# Editing a minibinder against SdhE

Our target was the FAD assembly factor SdhE from Alphaproteobacteria: MQDVEIYKKKLMFRAWHRGMKELDLLMGTFAQDELAGLEGDELAQFERLIDSEDNDLLNYFNGKQAVPSALAGTVFERIKAQVFTPDKYGKNL

We started from this 87-residue minibinder: SIDETLKKQGFSKEDRELAKRVVKRMEKELPDFDSEKQADFLLIGLNGLAAARKKSGSKLSEEEIVKLLVEGMKFYLEYVKRKEAQQ

Predicted structure:
């Protein structure tokens, strides 16, 4: 448990600290809401997205680049479909 | 441009015209918003609403779309200001 928990804590930190404010919000809020429940293939999908280069990942979400098949999947679509509301982010830094 | 990006993604002409109206209304409601300066986050929001509408099957009115995008952009701009103040 501790190994998986440590792994997910590192992913959570990486999600919030990419250095691009758009990606910090997209990835960090998804991780905050969903990462604890990700297992197996979906956890691997999330890690591959986190491992992606910042400018490429931004362009997948803003639509300027097509997402490659290796990164496509349910996790990418869930992150893309997030709706940002004030109450979702009011408690987070 | 935003319209060119949406066209490459396969947005219909009808949806692209809706997006243009929505952006103009956002500019009126958000004095700090500039559609070129915040193009990346705006595109993320437009794409996100399109994806969310597909999944839910709910039709959002133009007014509801403007409200959601304005709220999200306000939050993004506040987040940016907070991060800049920490530096």
């Amino acid at each position: 448990m501790q190994d998986v928990e440590i792994y997910k804590k590192k992913l959570m930190f990486r999600a919030w600290h990419r250095g691009m404010k758009e990606l910090d919000l997209l990835m960090g809020t998804f991780a905050q809401d969903e990462l604890a429940g990700l297992e197996g293939d979906e956890l691997a999908q999330f890690e591959r997205l986190i491992d992606s280069e910042d400018n490429d990942l931004l362009n997948y979400f803003n639509g300027k680049q097509a997402v490659p098949s290796a990164l496509a999947g349910t996790v990418f679509e869930r992150i893309k479909a997030q709706v940002f509301t004030p109450d979702k982010y009011g408690k987070n830094l | 441009s935003i319209d060119e990006t949406l066209k490459k993604q396969g947005f219909s002409k009808e949806d692209r015209e809706l997006a243009k109206r929505v952006v103009k209304r956002m500019e009126k409601e958000l004095p700090d918003f500039d559609s070129e300066k915040q193009a990346d986050f705006l595109l993320i929001g437009l794409n996100g609403l399109a994806a969310a509408r597909k999944k839910s099957g709910s039709k959002l009115s133009e007014e509801e779309i403007v409200k959601l995008l304005v709220e999200g952009m306000k939050f993004y701009l506040e987040y940016v200001k907070r991060k800049e103040a920490q530096q």

The binder's third helix lay against target E22, L26, the stretch from L58 to K64, and A81 and F84. Its fourth helix covered target K21 to L25 and reached Y89, while its first touched the loop at G63 and K64.

All the structures and changes in binding you will meet here were computed, not measured. Each edit was made to the binder's best version so far, which I'll call the parent.

## 1. F41Y

We began on helix 3, where F41 rested against target E22 and F84. F41Y added a hydroxyl to its ring. Predicted binding was far weaker than the parent's. No reliable pose emerged, so I can only suggest that the hydroxyl lacked room or a polar partner.

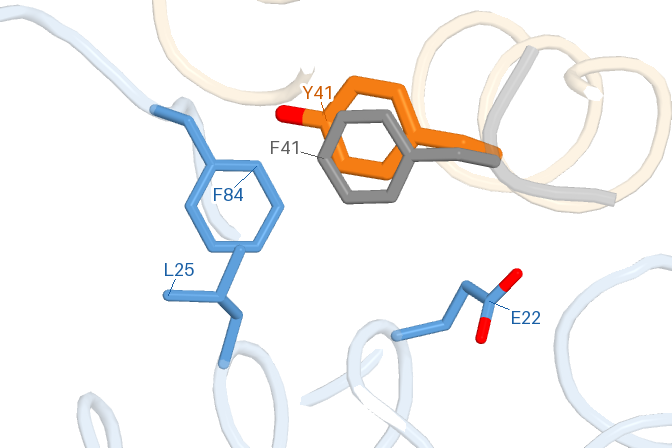
F41Y is laid onto the parent's pose near target E22, L25 and F84, with the old side chain gray, the new one orange and target residues blue. Only one of the repeated predictions is pictured each time, with dashes for its possible hydrogen bonds; the text goes by what most predictions agree on, which may be fewer bonds.

## 2. F41L

F41L swapped that same ring for a smaller, still hydrophobic side chain. Predicted affinity fell. Leucine only grazed target E22 and no longer met F84, which suggests that greasiness could not replace the ring's reach.

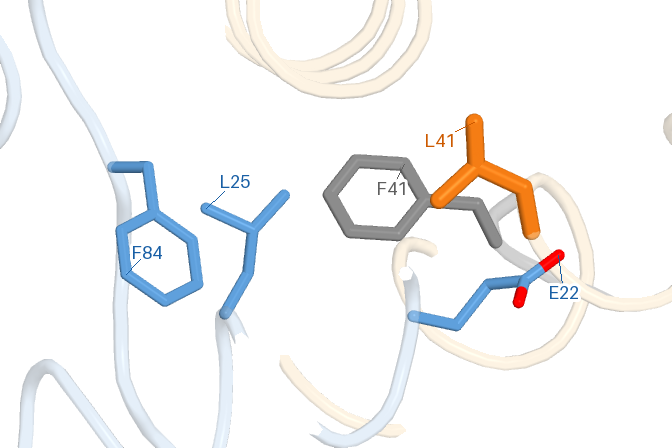
F41L is shown with target E22, L25 and F84.

## 3. I44T

Further along helix 3, I44 nestled against target L26, F61 and N62. I44T kept a branched side chain but made it shorter and polar. The complex was expected to be much looser, and it had no trustworthy pose. A hydroxyl probably suited the surface of target L26 and F61 poorly.

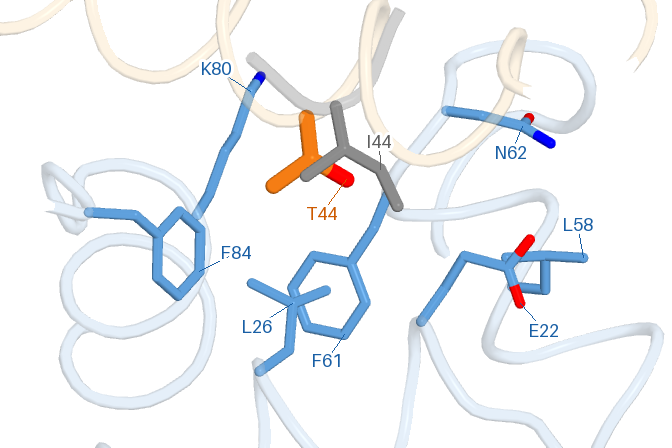
I44T is laid onto the parent's pose among target residues including L26, F61 and N62.

## 4. D40H

Binder D40 touched target L58, hydrogen-bonded to N62 and formed a salt bridge with K64, though it also sat near the like charge of E22. D40H put a largely neutral ring there. The prediction was a much poorer binder, with no dependable pose. The carboxylate's partnerships presumably outweighed any repulsion.

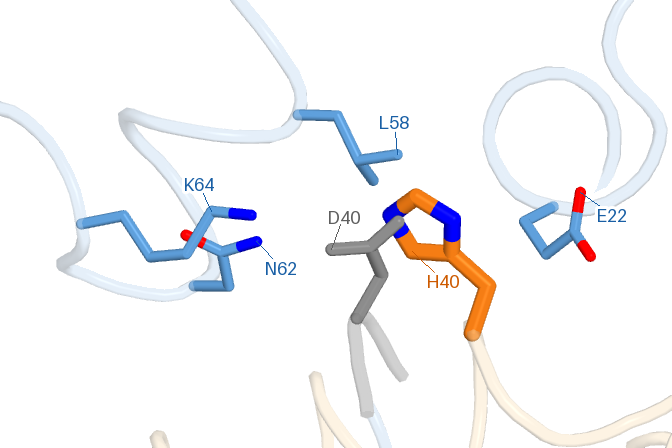
D40H is shown with target E22, L58, N62 and K64.

## 5. Y79K

On helix 4, Y79 lay across target K21, D24 and L25. Y79K replaced it with a flexible, positive chain. The computed effect was strongly unfavorable. Lysine merely brushed target K21 and L25 and made no salt bridge with D24, while binder F75 lost target Y89. The broad ring was probably what this surface needed.

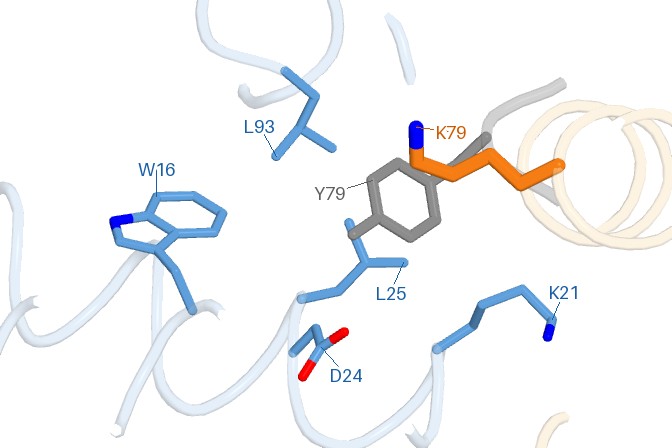
Y79K is shown with target W16, K21, D24, L25 and L93.

## 6. Y79N

Y79N tried a short, neutral amide in place of that same tyrosine. Modelled binding dropped far below the parent's. Asparagine kept only target L25, and a new salt bridge from binder K83 to target D24 did not rescue it. Both replacements seemed to cover too little surface.

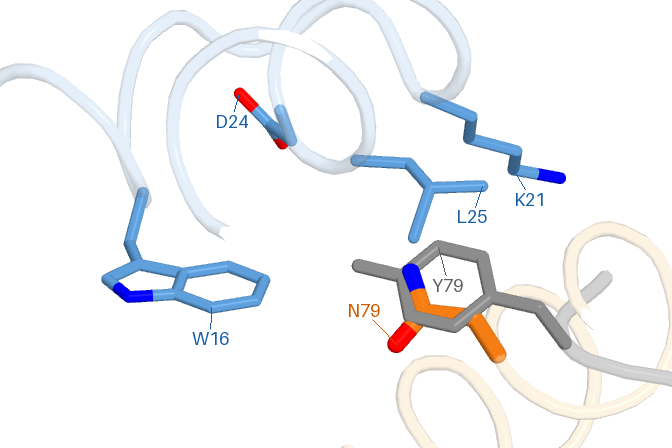
Y79N is shown with target W16, K21, D24 and L25.

## 7. F41V

We returned to the ring that met target E22 and F84, this time with F41V. Predicted affinity was badly compromised. Valine touched E22 but not F84, and binder T5 lost the target loop. With leucine plainly worse, and valine and tyrosine much worse, the position appeared to want a large ring without a polar tip.

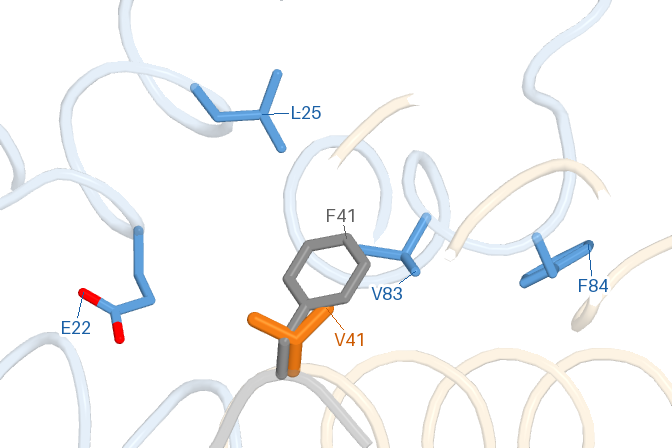
F41V is shown with target E22, L25, V83 and F84.

## 8. L43H

L43, on helix 3, leaned on target N62. L43H offered a polar ring instead. The modelled complex was looser than the parent's. Histidine still met N62, although binder T5 lost target K64 and binder Y76 lost target K21. Other contacts formed, so the cause was unclear; leucine may simply have fitted better.

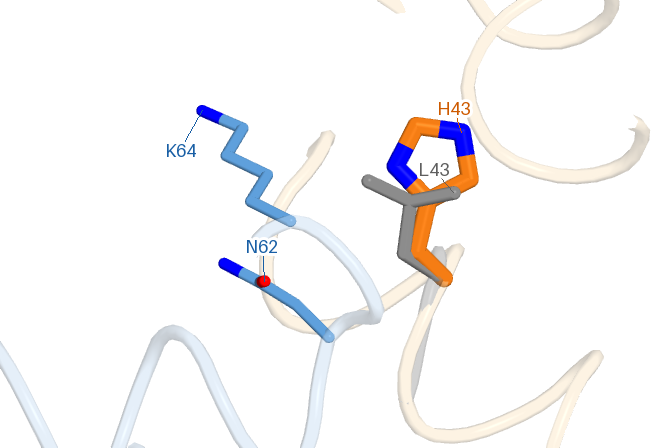
L43H is shown with target N62 and K64.

## 9. A39Q

A39, also on helix 3, had no consistent contact with the target. A39Q gave it a longer, polar side chain. This was predicted to be a better binder, and it became the parent. Glutamine only skimmed target K64. Meanwhile binder Q9 gained a hydrogen bond to the backbone of target N62, and binder T5 left the loop. Those shifts also appeared in poorer variants, so the contacts did not explain the gain.

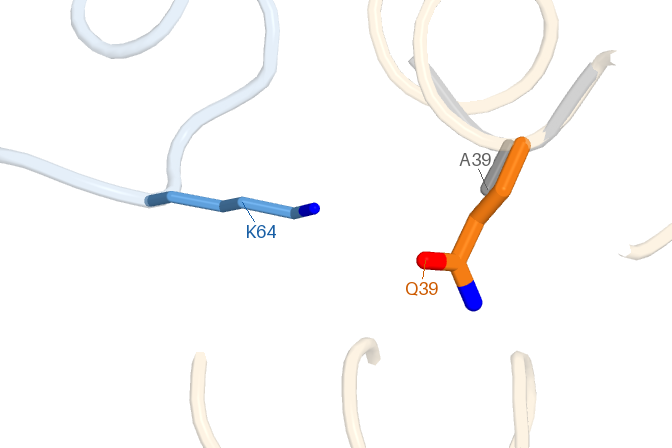
A39Q is shown with target K64.

## 10. E71M

In this new parent, E71 on helix 4 rested on target P86. E71M traded its charge for a hydrophobic chain. The predicted effect was unfavorable. Methionine met target Y89 instead, and binder F41 lost target F84. That loss may have outweighed new packing by binder L68 and Y79.

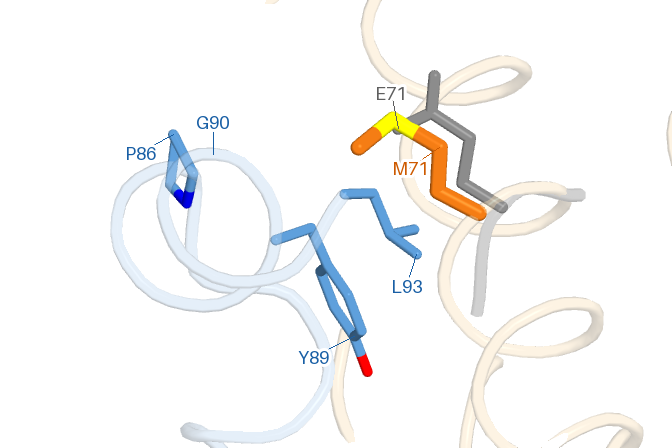
E71M is shown with target P86, Y89, G90 and L93.

## 11. F75I

A turn along, F75 sat against target L25 and Y89. F75I replaced the ring with a branched hydrocarbon. Computed binding strength was about level, and the parent stayed. Isoleucine gave up target L25, kept Y89 and picked up F84, T85 and P86, apparently exchanging one patch for a comparable one.

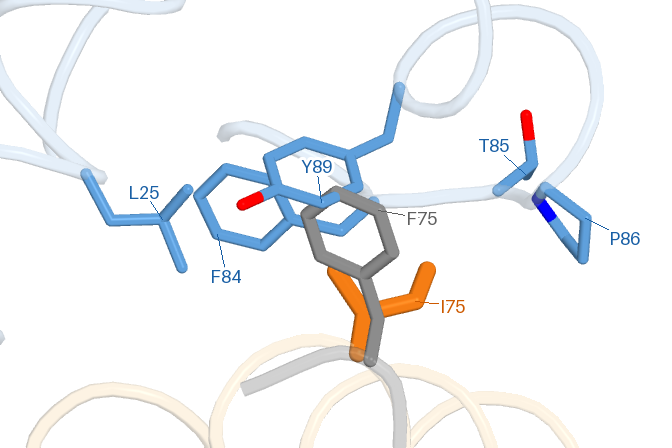
F75I is shown with target L25, F84, T85, P86 and Y89.

## 12. G48L

Back on helix 3, G48 made only glancing contact with target K80 and A81. G48L added a sizeable hydrophobic side chain. Predicted affinity fell sharply. Leucine did meet target K80, A81 and F84, but the binder shifted and its F41 lost target F84. My reading is that glycine had let the helix sit close, and leucine acted as a wedge.

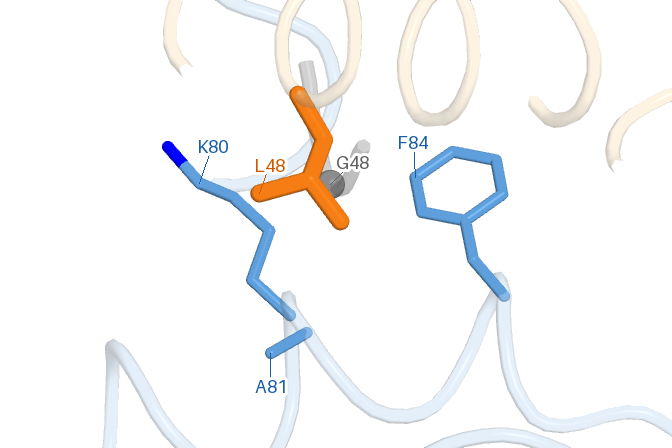
G48L is shown with target K80, A81 and F84.

## 13. L43T

L43T put a small, polar side chain where leucine leaned on target N62. The complex was predicted to be far looser. Threonine hardly reached N62, and binder Q9 and N47 lost their hydrogen bonds to the backbone of target G63 and N62, respectively. Taken with histidine, this suggested that leucine's size and shape helped seat this region.

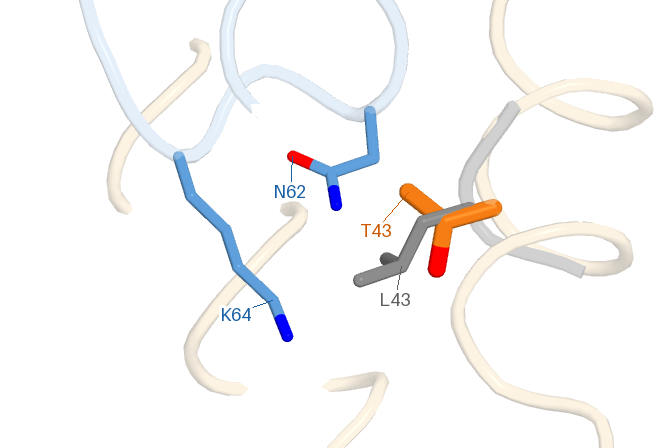
L43T is shown with target N62 and K64.

## 14. N47S

N47, on helix 3, hydrogen-bonded to the backbone of target N62. N47S kept it polar but shortened it. The models pointed to a much worse binder. Serine only brushed target F61, N62, G63 and K80, and binder F41 lost target F84. The hydroxyl was probably too short to make asparagine's bond.

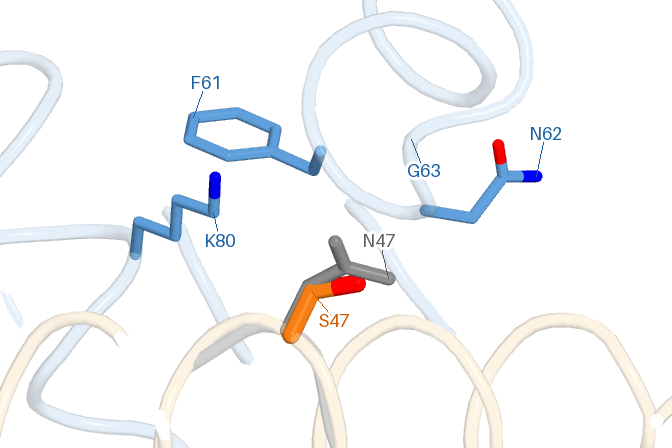
N47S is shown with target F61, N62, G63 and K80.

## 15. N47L

N47L roughly kept the size of that asparagine while removing the amide that bonded to the target backbone. The computed effect was heavily unfavorable, and no convincing pose was found. Neither polarity nor size alone sufficed, so the position seemed to need a hydrogen-bonding group at the right distance.

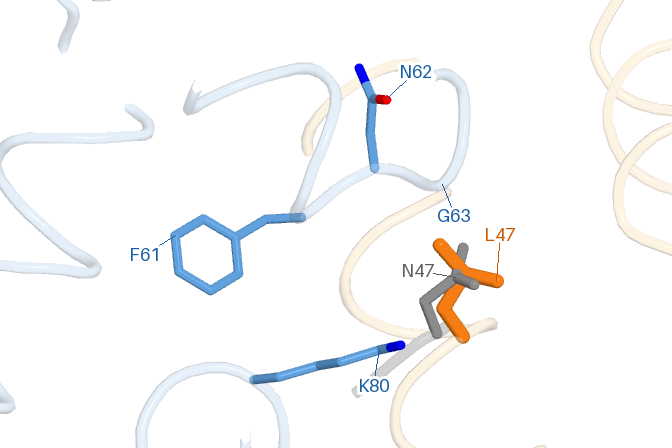
N47L is laid onto the parent's pose near target F61, N62, G63 and K80.

## 16. I44L

I44L moved the branch point of the side chain that met target L26, F61 and N62. Predicted binding was weaker than the parent's. Leucine kept F61 and N62 and touched E22 and L58, but lost L26. It cost less than threonine had, suggesting that both hydrophobicity and shape mattered.

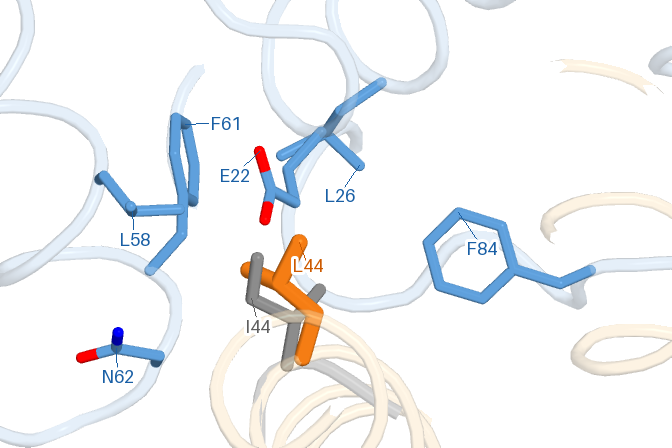
I44L is shown among target residues including L26, L58, F61 and N62.

## 17. Y76F

On helix 4, Y76 lay against target K21, E22 and L25 and hydrogen-bonded to E22. Y76F removed its hydroxyl. Modelled affinity was essentially unaltered, and we kept the parent. The ring held its packing without that bond, so the hydroxyl looked dispensable, although a new hydrogen bond from binder Q39 to target K64 may have compensated.

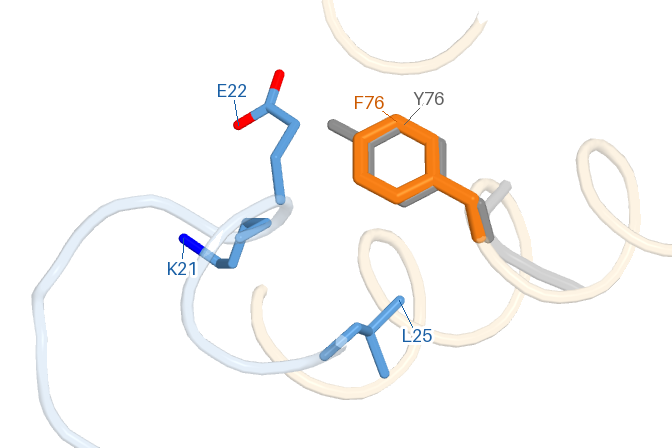
Y76F is shown with target K21, E22 and L25.

## 18. A52H

A52, on helix 3, just grazed target A81 and V83. A52H put a ring there. The complex was predicted to be tighter, and this became the parent, with A39Q retained. Histidine settled against target V83. Elsewhere, binder Y79 gained packing and a hydrogen bond with target D24, and binder K83 met target K21. The added coverage probably helped, though those distant changes may have contributed too.

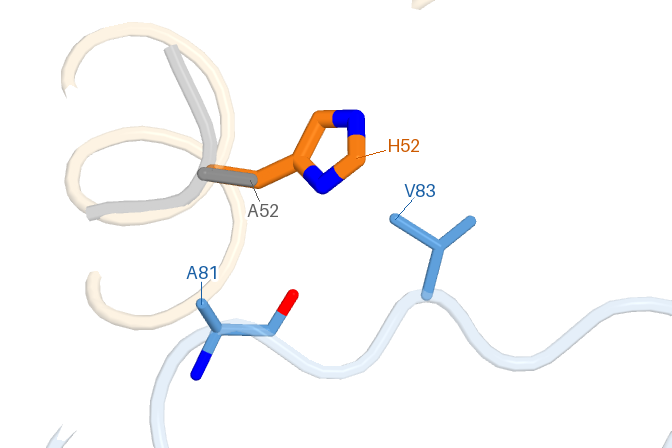
A52H is shown with target A81 and V83.

## 19. G72K

G72, on helix 4, lay in faint contact with target F84. G72K introduced a long, positive chain. The prediction was a roughly neutral change, so the parent stood. Lysine met target V83 and Y89 and hydrogen-bonded to the backbone of T85. The cost of ordering and partly burying it may have cancelled those gains.

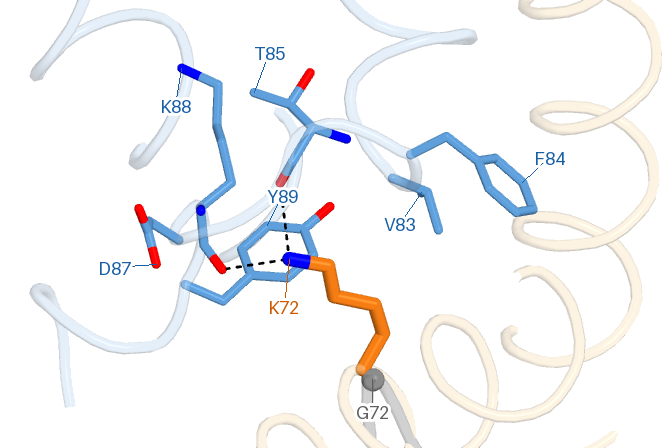
G72K is shown with target V83, F84, T85, D87, K88 and Y89.

## What SdhE asks of a binder

The best design carried A39Q and A52H. It was predicted to bind far better than the start, and its interface was modelled with confidence.

Here is its sequence: SIDETLKKQGFSKEDRELAKRVVKRMEKELPDFDSEKQQDFLLIGLNGLAAHRKKSGSKLSEEEIVKLLVEGMKFYLEYVKRKEAQQ

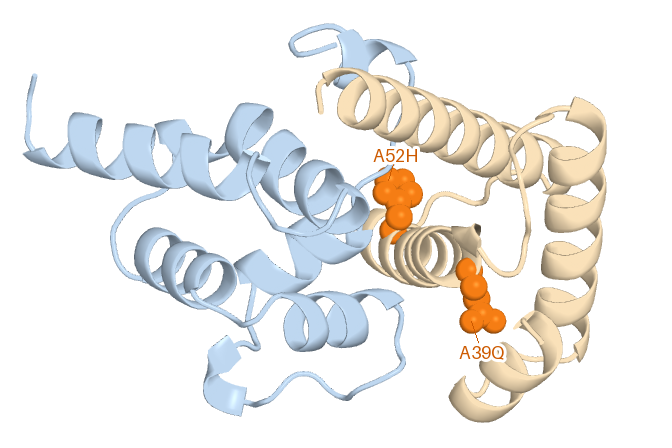
The final complex has the target in pale blue and the binder in pale orange, with side chains that differ from the start as orange spheres.

The predictions favored a closely fitted helix 3. That meant aspartate at binder position 40 for target N62 and K64, phenylalanine at 41 for target E22 and F84, and isoleucine at 44 for target L26 and F61. Leucine at 43 covered target N62, and asparagine at 47 bonded to its backbone. Glutamine at 39 was favored for unclear reasons, as was histidine at 52, against target V83.

On helix 4, the predictions favored tyrosine at 79 across target K21, D24 and L25, and glutamate over methionine at 71. They were more tolerant elsewhere, accepting either phenylalanine or isoleucine at 75, either tyrosine or phenylalanine at 76, and lysine at 72.

They argued against shrinking the packing residues at 41, 43, 44 and 79, adding a hydroxyl at 41 or 44, giving up the polar partnerships at 40 and 47, and forcing bulk into 48. For this target, extra contacts were no guarantee of better predicted binding, especially when they came at the expense of the existing fit.